A minibinder against the UPF0102 protein DRJ01_14280

The starting design was a 70-residue helical minibinder that laid its first helix across a helix, a strand and the C-terminal loop of its target, the UPF0102 protein DRJ01_14280 from Bacteroidota. Nothing was measured at the bench; every structure and outcome here is a computed prediction.

Target sequence: MSENYDFGKKGEEIAQTFLKQKGYSILATNWHHRHKEVDIIAEKDNSLIIVEVKSRSNTIHELPQDAVTKKKQRFLIEAANAYVEKNNVDLEVQFDIITVVKHKDKYKVRHLKDAFYPIVK

Starting binder: SEREEELRIVARFLRSAIRRARRRFERGDLSRESARRFVERTAEIVEGPLGTVEDEELRRLLEALRRLVR

The predicted pose of the binder on its target:
């Protein structure tokens, strides 16, 4: 018996369901522009929400804010700008992190809103 | 240039971040201390790396928030 379960893909599906249940509208998933990928682009309360999903198959004592490197943050900012320009978005942009941790037979979802701001250094 | 474009993108998203911080402060969802820290960090970016970027709206938004949370 073999189930080729992709926990990363399951985590993204769980994050999308979580956001919909919280009243977000999903605008795009796995959105690519050149060399950048955005897991989820959503909208709520006149804000465009750029969401990075981090999936963990084993529960450990890792802080959610450490899940996204500075290099990844820069890529997300560049990709968000491309989305905004291509689609003529007139919304404020916010960057969120969702972590999905599998614990036994359940998933624990943590949503860190406004997880980072642009930093030039 | 590529550097100038990068700085303009940062400025764009900082304007968004400042507007959001102001709304959160005004509705009581952001403490005065947190808002002051946000202004301090943002001012370092605006006055330093973004010093060459002409963005009157960015500077207006930051100054307005600075005065509000003084």
């Amino acid at each position: 018996m073999s189930e080729n379960y992709d926990f990363g893909k399951k985590g993204e599906e769980i994050a999308q369901t979580f956001l919909k249940q919280k009243g977000y509208s999903i605008l795009a998933t796995n959105w690519h522009h050149r060399h950048k990928e955005v897991d989820i682009i959503a909208e709520k309360d006149n804000s465009l929400i750029i969401v990075e999903v981090k999936s963990r198959s084993n529960t450990i004592h890792e802080l959610p804010q450490d899940a996204v490197t500075k290099k990844k943050q820069r890529f997300l900012i560049e990709a968000a700008n491309a989305y905004v320009e291509k689609n003529n978005v007139d919304l404020e942009v916010q960057f969120d992190i969702i972590t999905v941790v599998k614990h036994k037979d359940k998933y624990k979802v943590r949503h860190l809103k406004d997880a980072f701001y642009p930093i030039v250094k | 240039s590529e550097r100038e474009e990068e700085l303009r993108i940062v400025a764009r998203f900082l304007r968004s971040a400042i507007r959001r911080a102001r709304r959160r402060f005004e509705r009581g969802d952001l403490s005065r201390e947190s808002a002051r820290r946000f202004v301090e960090r943002t001012a370092e970016i605006v006055e330093g790396p973004l010093g060459t970027v002409e963005d009157e709206e960015l500077r207006r938004l930051l100054e307005a928030l600075r005065r509000l949370v003084r």

The binder's F13 sat in the middle, among target I77, A80, N81, V93, F95 and P118. On one side, binder L7, V10 and P49 gathered around target V120. On the other, binder R20 and R24 paired with target D114, and binder R23 with target E92. Each variant was made from the best design so far, the baseline.

The first swap was R to Y at position 24, and its predicted effect on binding was neutral. The tyrosine replaced the salt bridge to target D114 with a hydrogen bond and packing, apparently a fair exchange. The baseline kept its arginine.

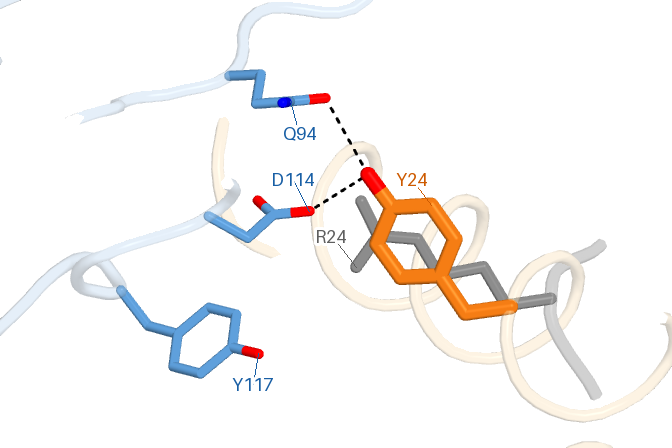
R to Y at position 24 near target Q94, D114 and Y117, with the old side chain gray, the new one orange and target residues blue. The close-ups each come from a single predicted structure, whose polar contacts are dashed; only those that persist from model to model count as bonds in the text.

With F to D at position 13 introduced, predicted affinity fell steeply. The model could no longer place the binder reliably. The ring had occupied a largely hydrophobic patch, where a small carboxylate would probably leave a void and be costly to bury.

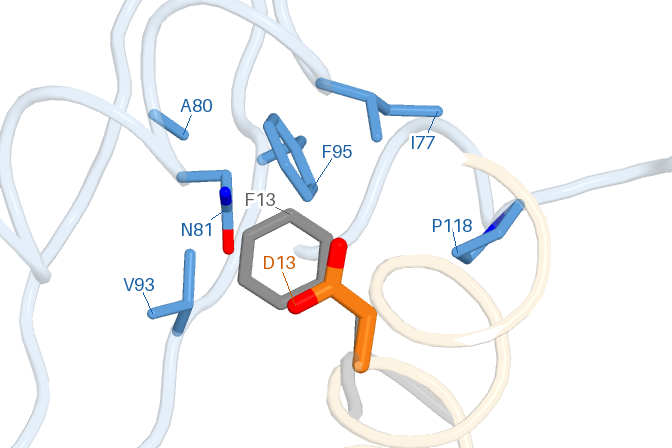
F to D at position 13, laid onto the earlier pose, with target I77, A80, N81, V93, F95 and P118.

Combining E to R at position 5 with I to P at position 9 produced tighter modelled binding than the baseline. Position 5 made no lasting contact either way, the proline lay against target N81 as the isoleucine had, and binder S16 lost its hydrogen bond to the backbone of target V93. These contacts do not explain the gain, and neither swap can be credited alone. Both were carried forward.

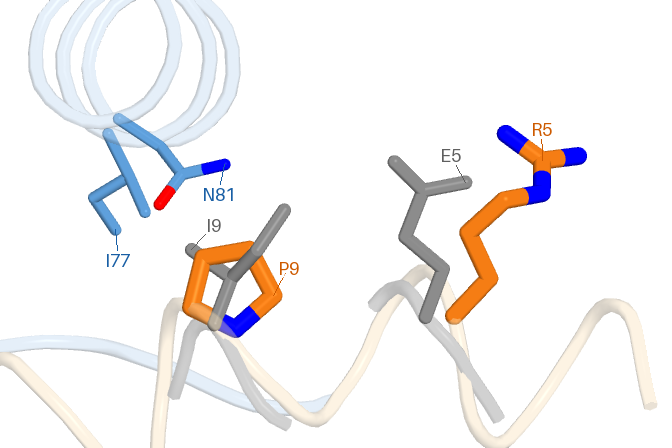
I to P at position 9 and E to R at position 5, with target I77 and N81.

The computed effect of L to Y at position 14 together with R to D at position 24 was strongly negative. The leucine had rested on target P118 and the arginine had paired with target D114; the variant had no dependable pose. An aspartate facing that acid may have been repelled, though either swap could have contributed.

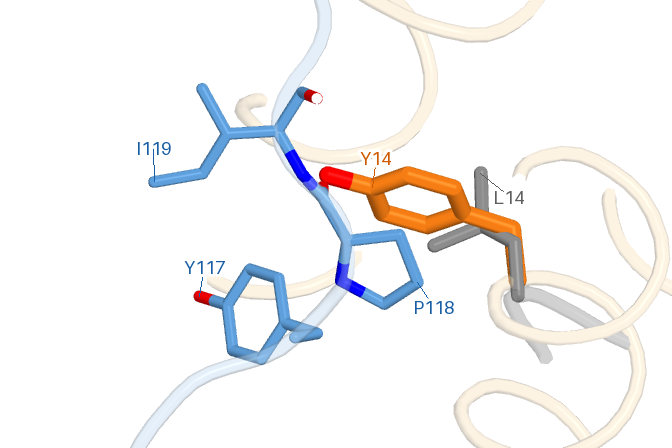
L to Y at position 14, laid onto the earlier pose, with target Y117, P118 and I119.

With F to W at position 13, expected affinity dropped sharply, and the binder's placement became uncertain. Tryptophan is aromatic too, so the space bounded by target I77, V93, F95 and P118 presumably did not suit the larger ring.

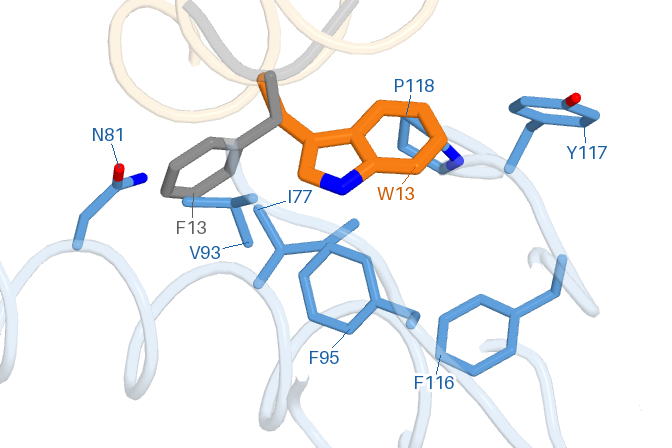
F to W at position 13, with target I77, N81, V93, F95, F116, Y117 and P118.

Compared with the baseline, P to E at position 9 gave much tighter predicted binding. Where proline had only leaned on target N81, glutamate hydrogen-bonded to it through both backbone and side chain, and lay against target E78 despite their like charges. The pose shifted: binder E6 met target R74, binder R12 formed a salt bridge with target E85, and binder F13 traded target A80 for Y117. Binder L14 and S16 drew away from target P118 and E92, respectively. The new polar bonds, and perhaps a more regular helix without proline, seem to have outweighed the repulsion. This became the baseline.

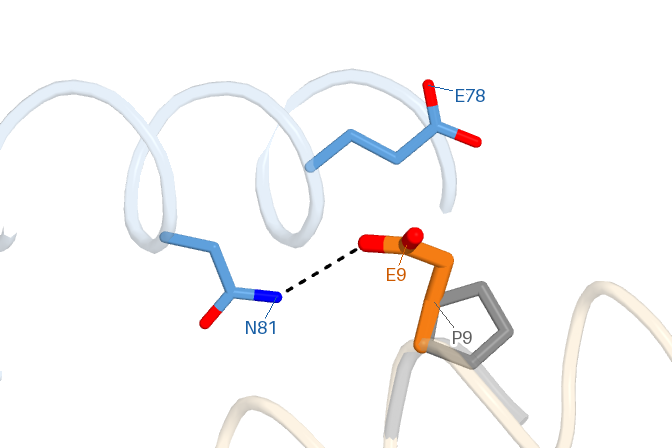
P to E at position 9, the old binder laid onto the new pose, with target E78 and N81.

Pairing E to N at position 2 with R to L at position 23 had a large negative effect on modelled binding. Position 2 lost only a glancing contact with target R74, while position 23 gave up a salt bridge to target D90 for simple packing. Binder R24 replaced binder R41 as the partner of target E92, and binder F13 left target Y117. The lost charge pairs are plausible causes, but the swaps were not separated.

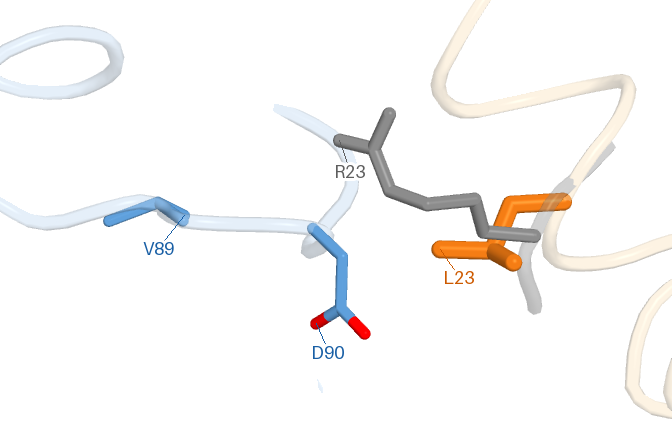
R to L at position 23, with target V89 and D90.

With F to Q at position 13 in place, computed affinity fell a long way, and no convincing pose emerged. A polar amide is probably a poor substitute for a ring against target I77, V93, F95, Y117 and P118.

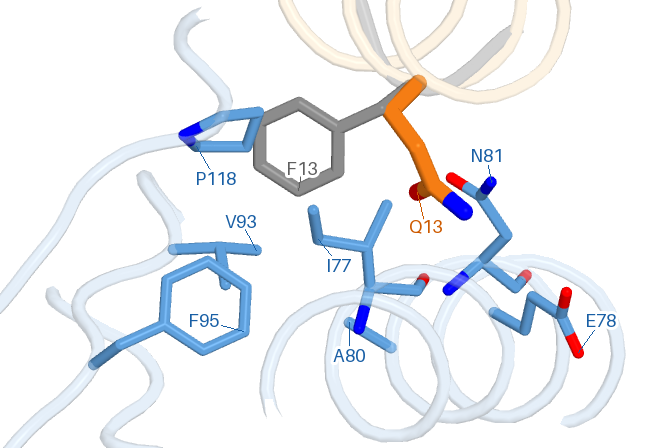
F to Q at position 13, laid onto the earlier pose, with target residues including I77, V93, F95 and P118.

R to L at position 41, in the binder's second helix, produced far looser predicted binding than the baseline. The arginine had formed a salt bridge with target E92 while lying against target Y117. Leucine has neither its charge nor its reach, which may be why the variant could not be placed with confidence.

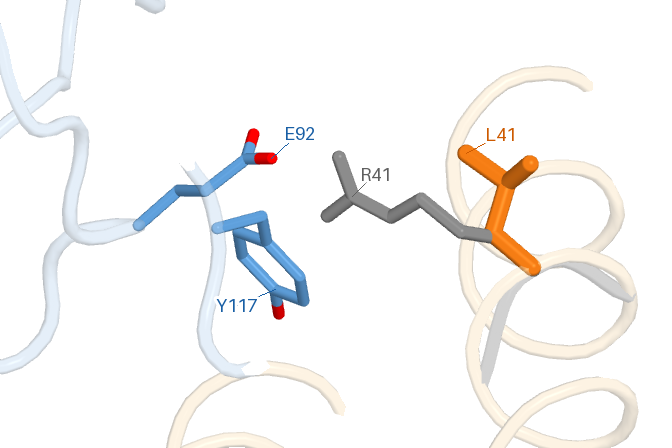
R to L at position 41, laid onto the earlier pose, with target E92 and Y117.

The predicted effect of F to L at position 13 was heavily negative, leaving the pose unresolved. Hydrophobicity alone appeared insufficient for the patch around target V93 and F95; leucine lacks the ring's broad, flat face.

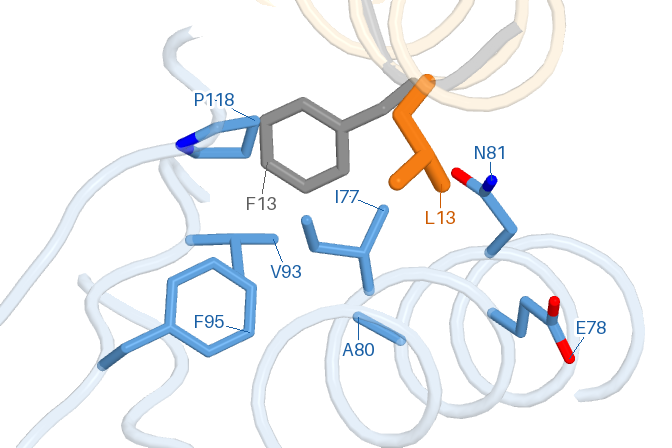
F to L at position 13, laid onto the earlier pose, with target residues including I77, V93, F95 and P118.

With F to L at position 13 and R to K at position 23 introduced together, modelled affinity fell drastically, again without a trustworthy pose. Lysine preserved the charge that had paired with target D90, but the leucine had already caused a large loss on its own, so this said little about position 23.

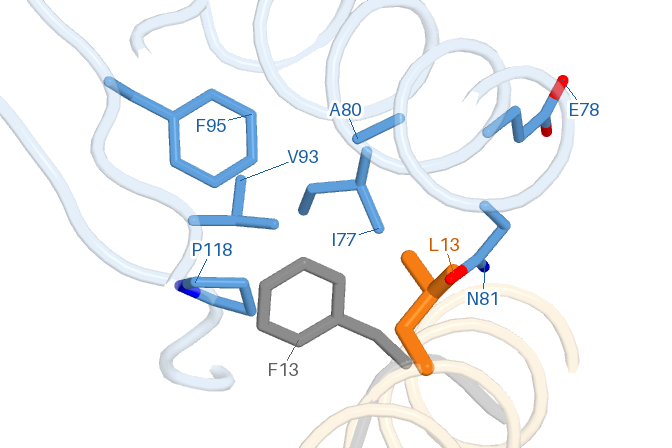
F to L at position 13 in the double variant, laid onto the earlier pose, with target residues including I77, V93, F95 and P118.

L to Y at position 14, by itself, gave tighter computed binding than the baseline. The leucine had only grazed target Y117, whereas tyrosine lay on target P118 and hydrogen-bonded to its backbone, likely securing the C-terminal loop. Binder E9 eased away from the charge of target E78, although binder R5 approached the like-charged target R34 and binder F13 lost contact with target I77 and N81. The swap was kept. This casts suspicion on the aspartate that accompanied it earlier, though the pose had since changed.

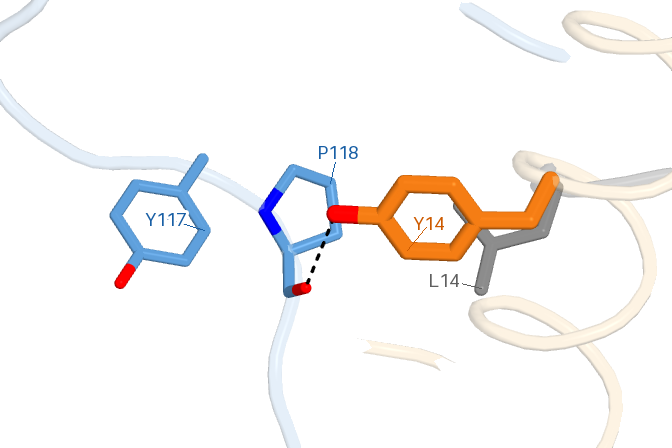
L to Y at position 14, with target Y117 and P118.

The effect of R to K at position 24 was predicted to be negative. Arginine had rested against target D90; lysine paired with target E92 instead. Among other rearrangements, binder R41 lost its own bridge to that glutamate and binder I45 came off target Y117. The new salt bridge seems to have come at the second helix's expense.

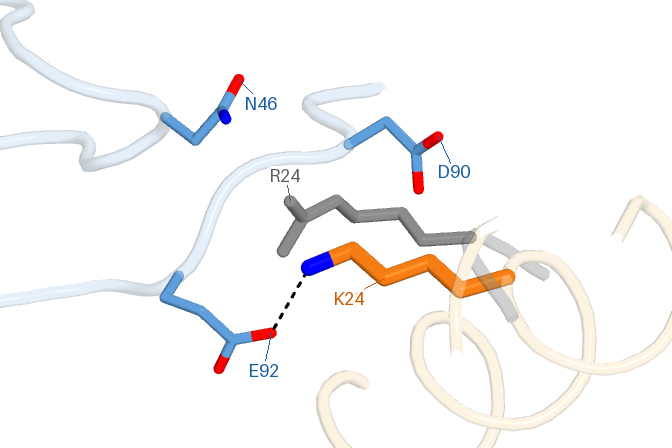
R to K at position 24, with target N46, D90 and E92.

With E to Q at position 2, expected affinity held steady. A salt bridge to target R74 dwindled to a faint contact, suggesting that this pair at the helix tip contributed little. The baseline stayed as it was.

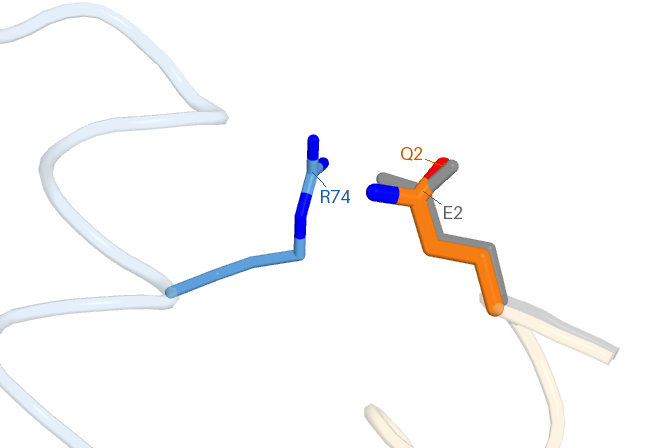
E to Q at position 2, with target R74.

Against the baseline, S to E at position 16 produced looser modelled binding. Serine had just brushed target V84, and glutamate found no consistent partner, so the contacts offer no clear explanation. Added negative charge may be unwelcome on a face that meets several target acids.

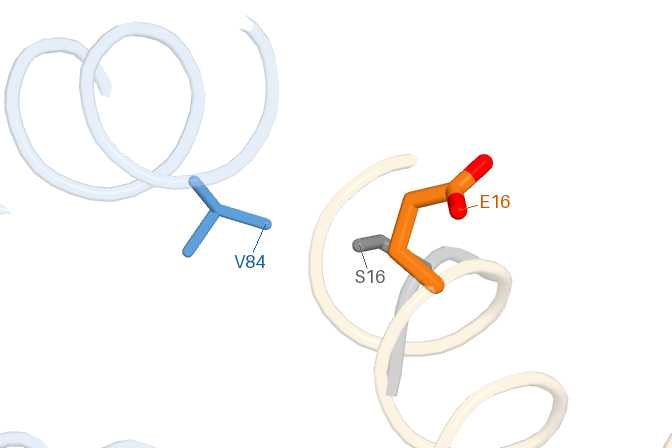
S to E at position 16, with target V84.

The computed effect of E to P at position 2 was neutral. Contact with target R74 disappeared, again at no evident cost, and proline is generally tolerated in a helix's first turn. The swap was not adopted.

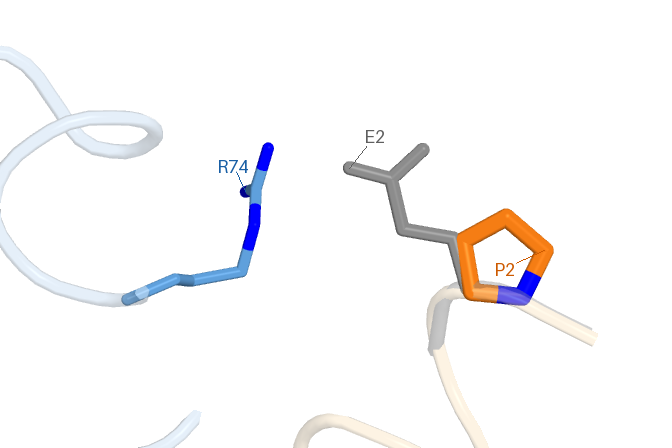
E to P at position 2, with target R74.

With R to S at position 24 introduced, predicted affinity fell. The short serine only skimmed target N46 and D90, and binder R5 lost its salt bridge to target E78. In this pose, arginine apparently covered target D90 in a way that neither serine nor lysine reproduced.

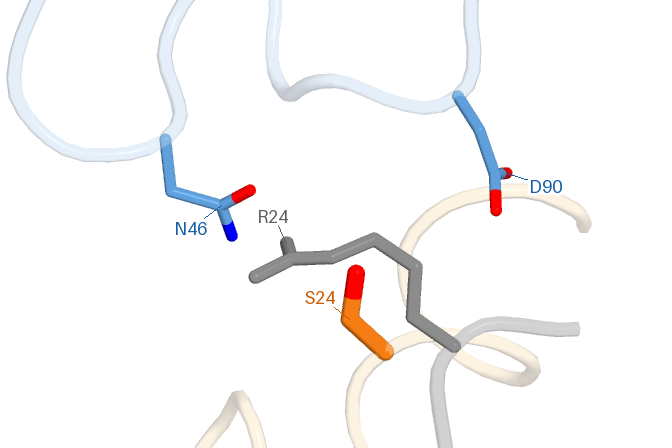
R to S at position 24, with target N46 and D90.

The best design carried E to R at position 5, I to E at position 9 (by way of proline) and L to Y at position 14. It was predicted to bind far better than the start, with a confidently modelled interface.

Final binder: SERERELREVARFYRSAIRRARRRFERGDLSRESARRFVERTAEIVEGPLGTVEDEELRRLLEALRRLVR

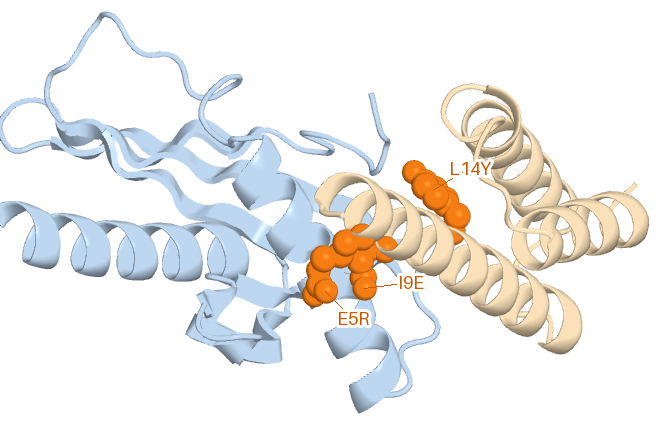
The final complex, target pale blue and binder pale orange, with side chains that differ from the start as orange spheres.

For this target, the predictions favor a helix centred on phenylalanine at binder position 13, against target V93, F95 and P118. Around it they favor glutamate at position 9, hydrogen-bonding to target N81, and tyrosine at position 14, reaching the backbone of target P118, while nonpolar binder L7, V10 and L50 cover target V120. Arginines meet the acidic rim: binder R12 at target E85, binder R23, R24 and R27 at target D90, and binder R41 at target E92. Binder position 2 appears tolerant. The predictions argue against smaller, larger or polar replacements at position 13, leucine at 41, glutamate at 16 and, in the final pose, lysine or serine at 24.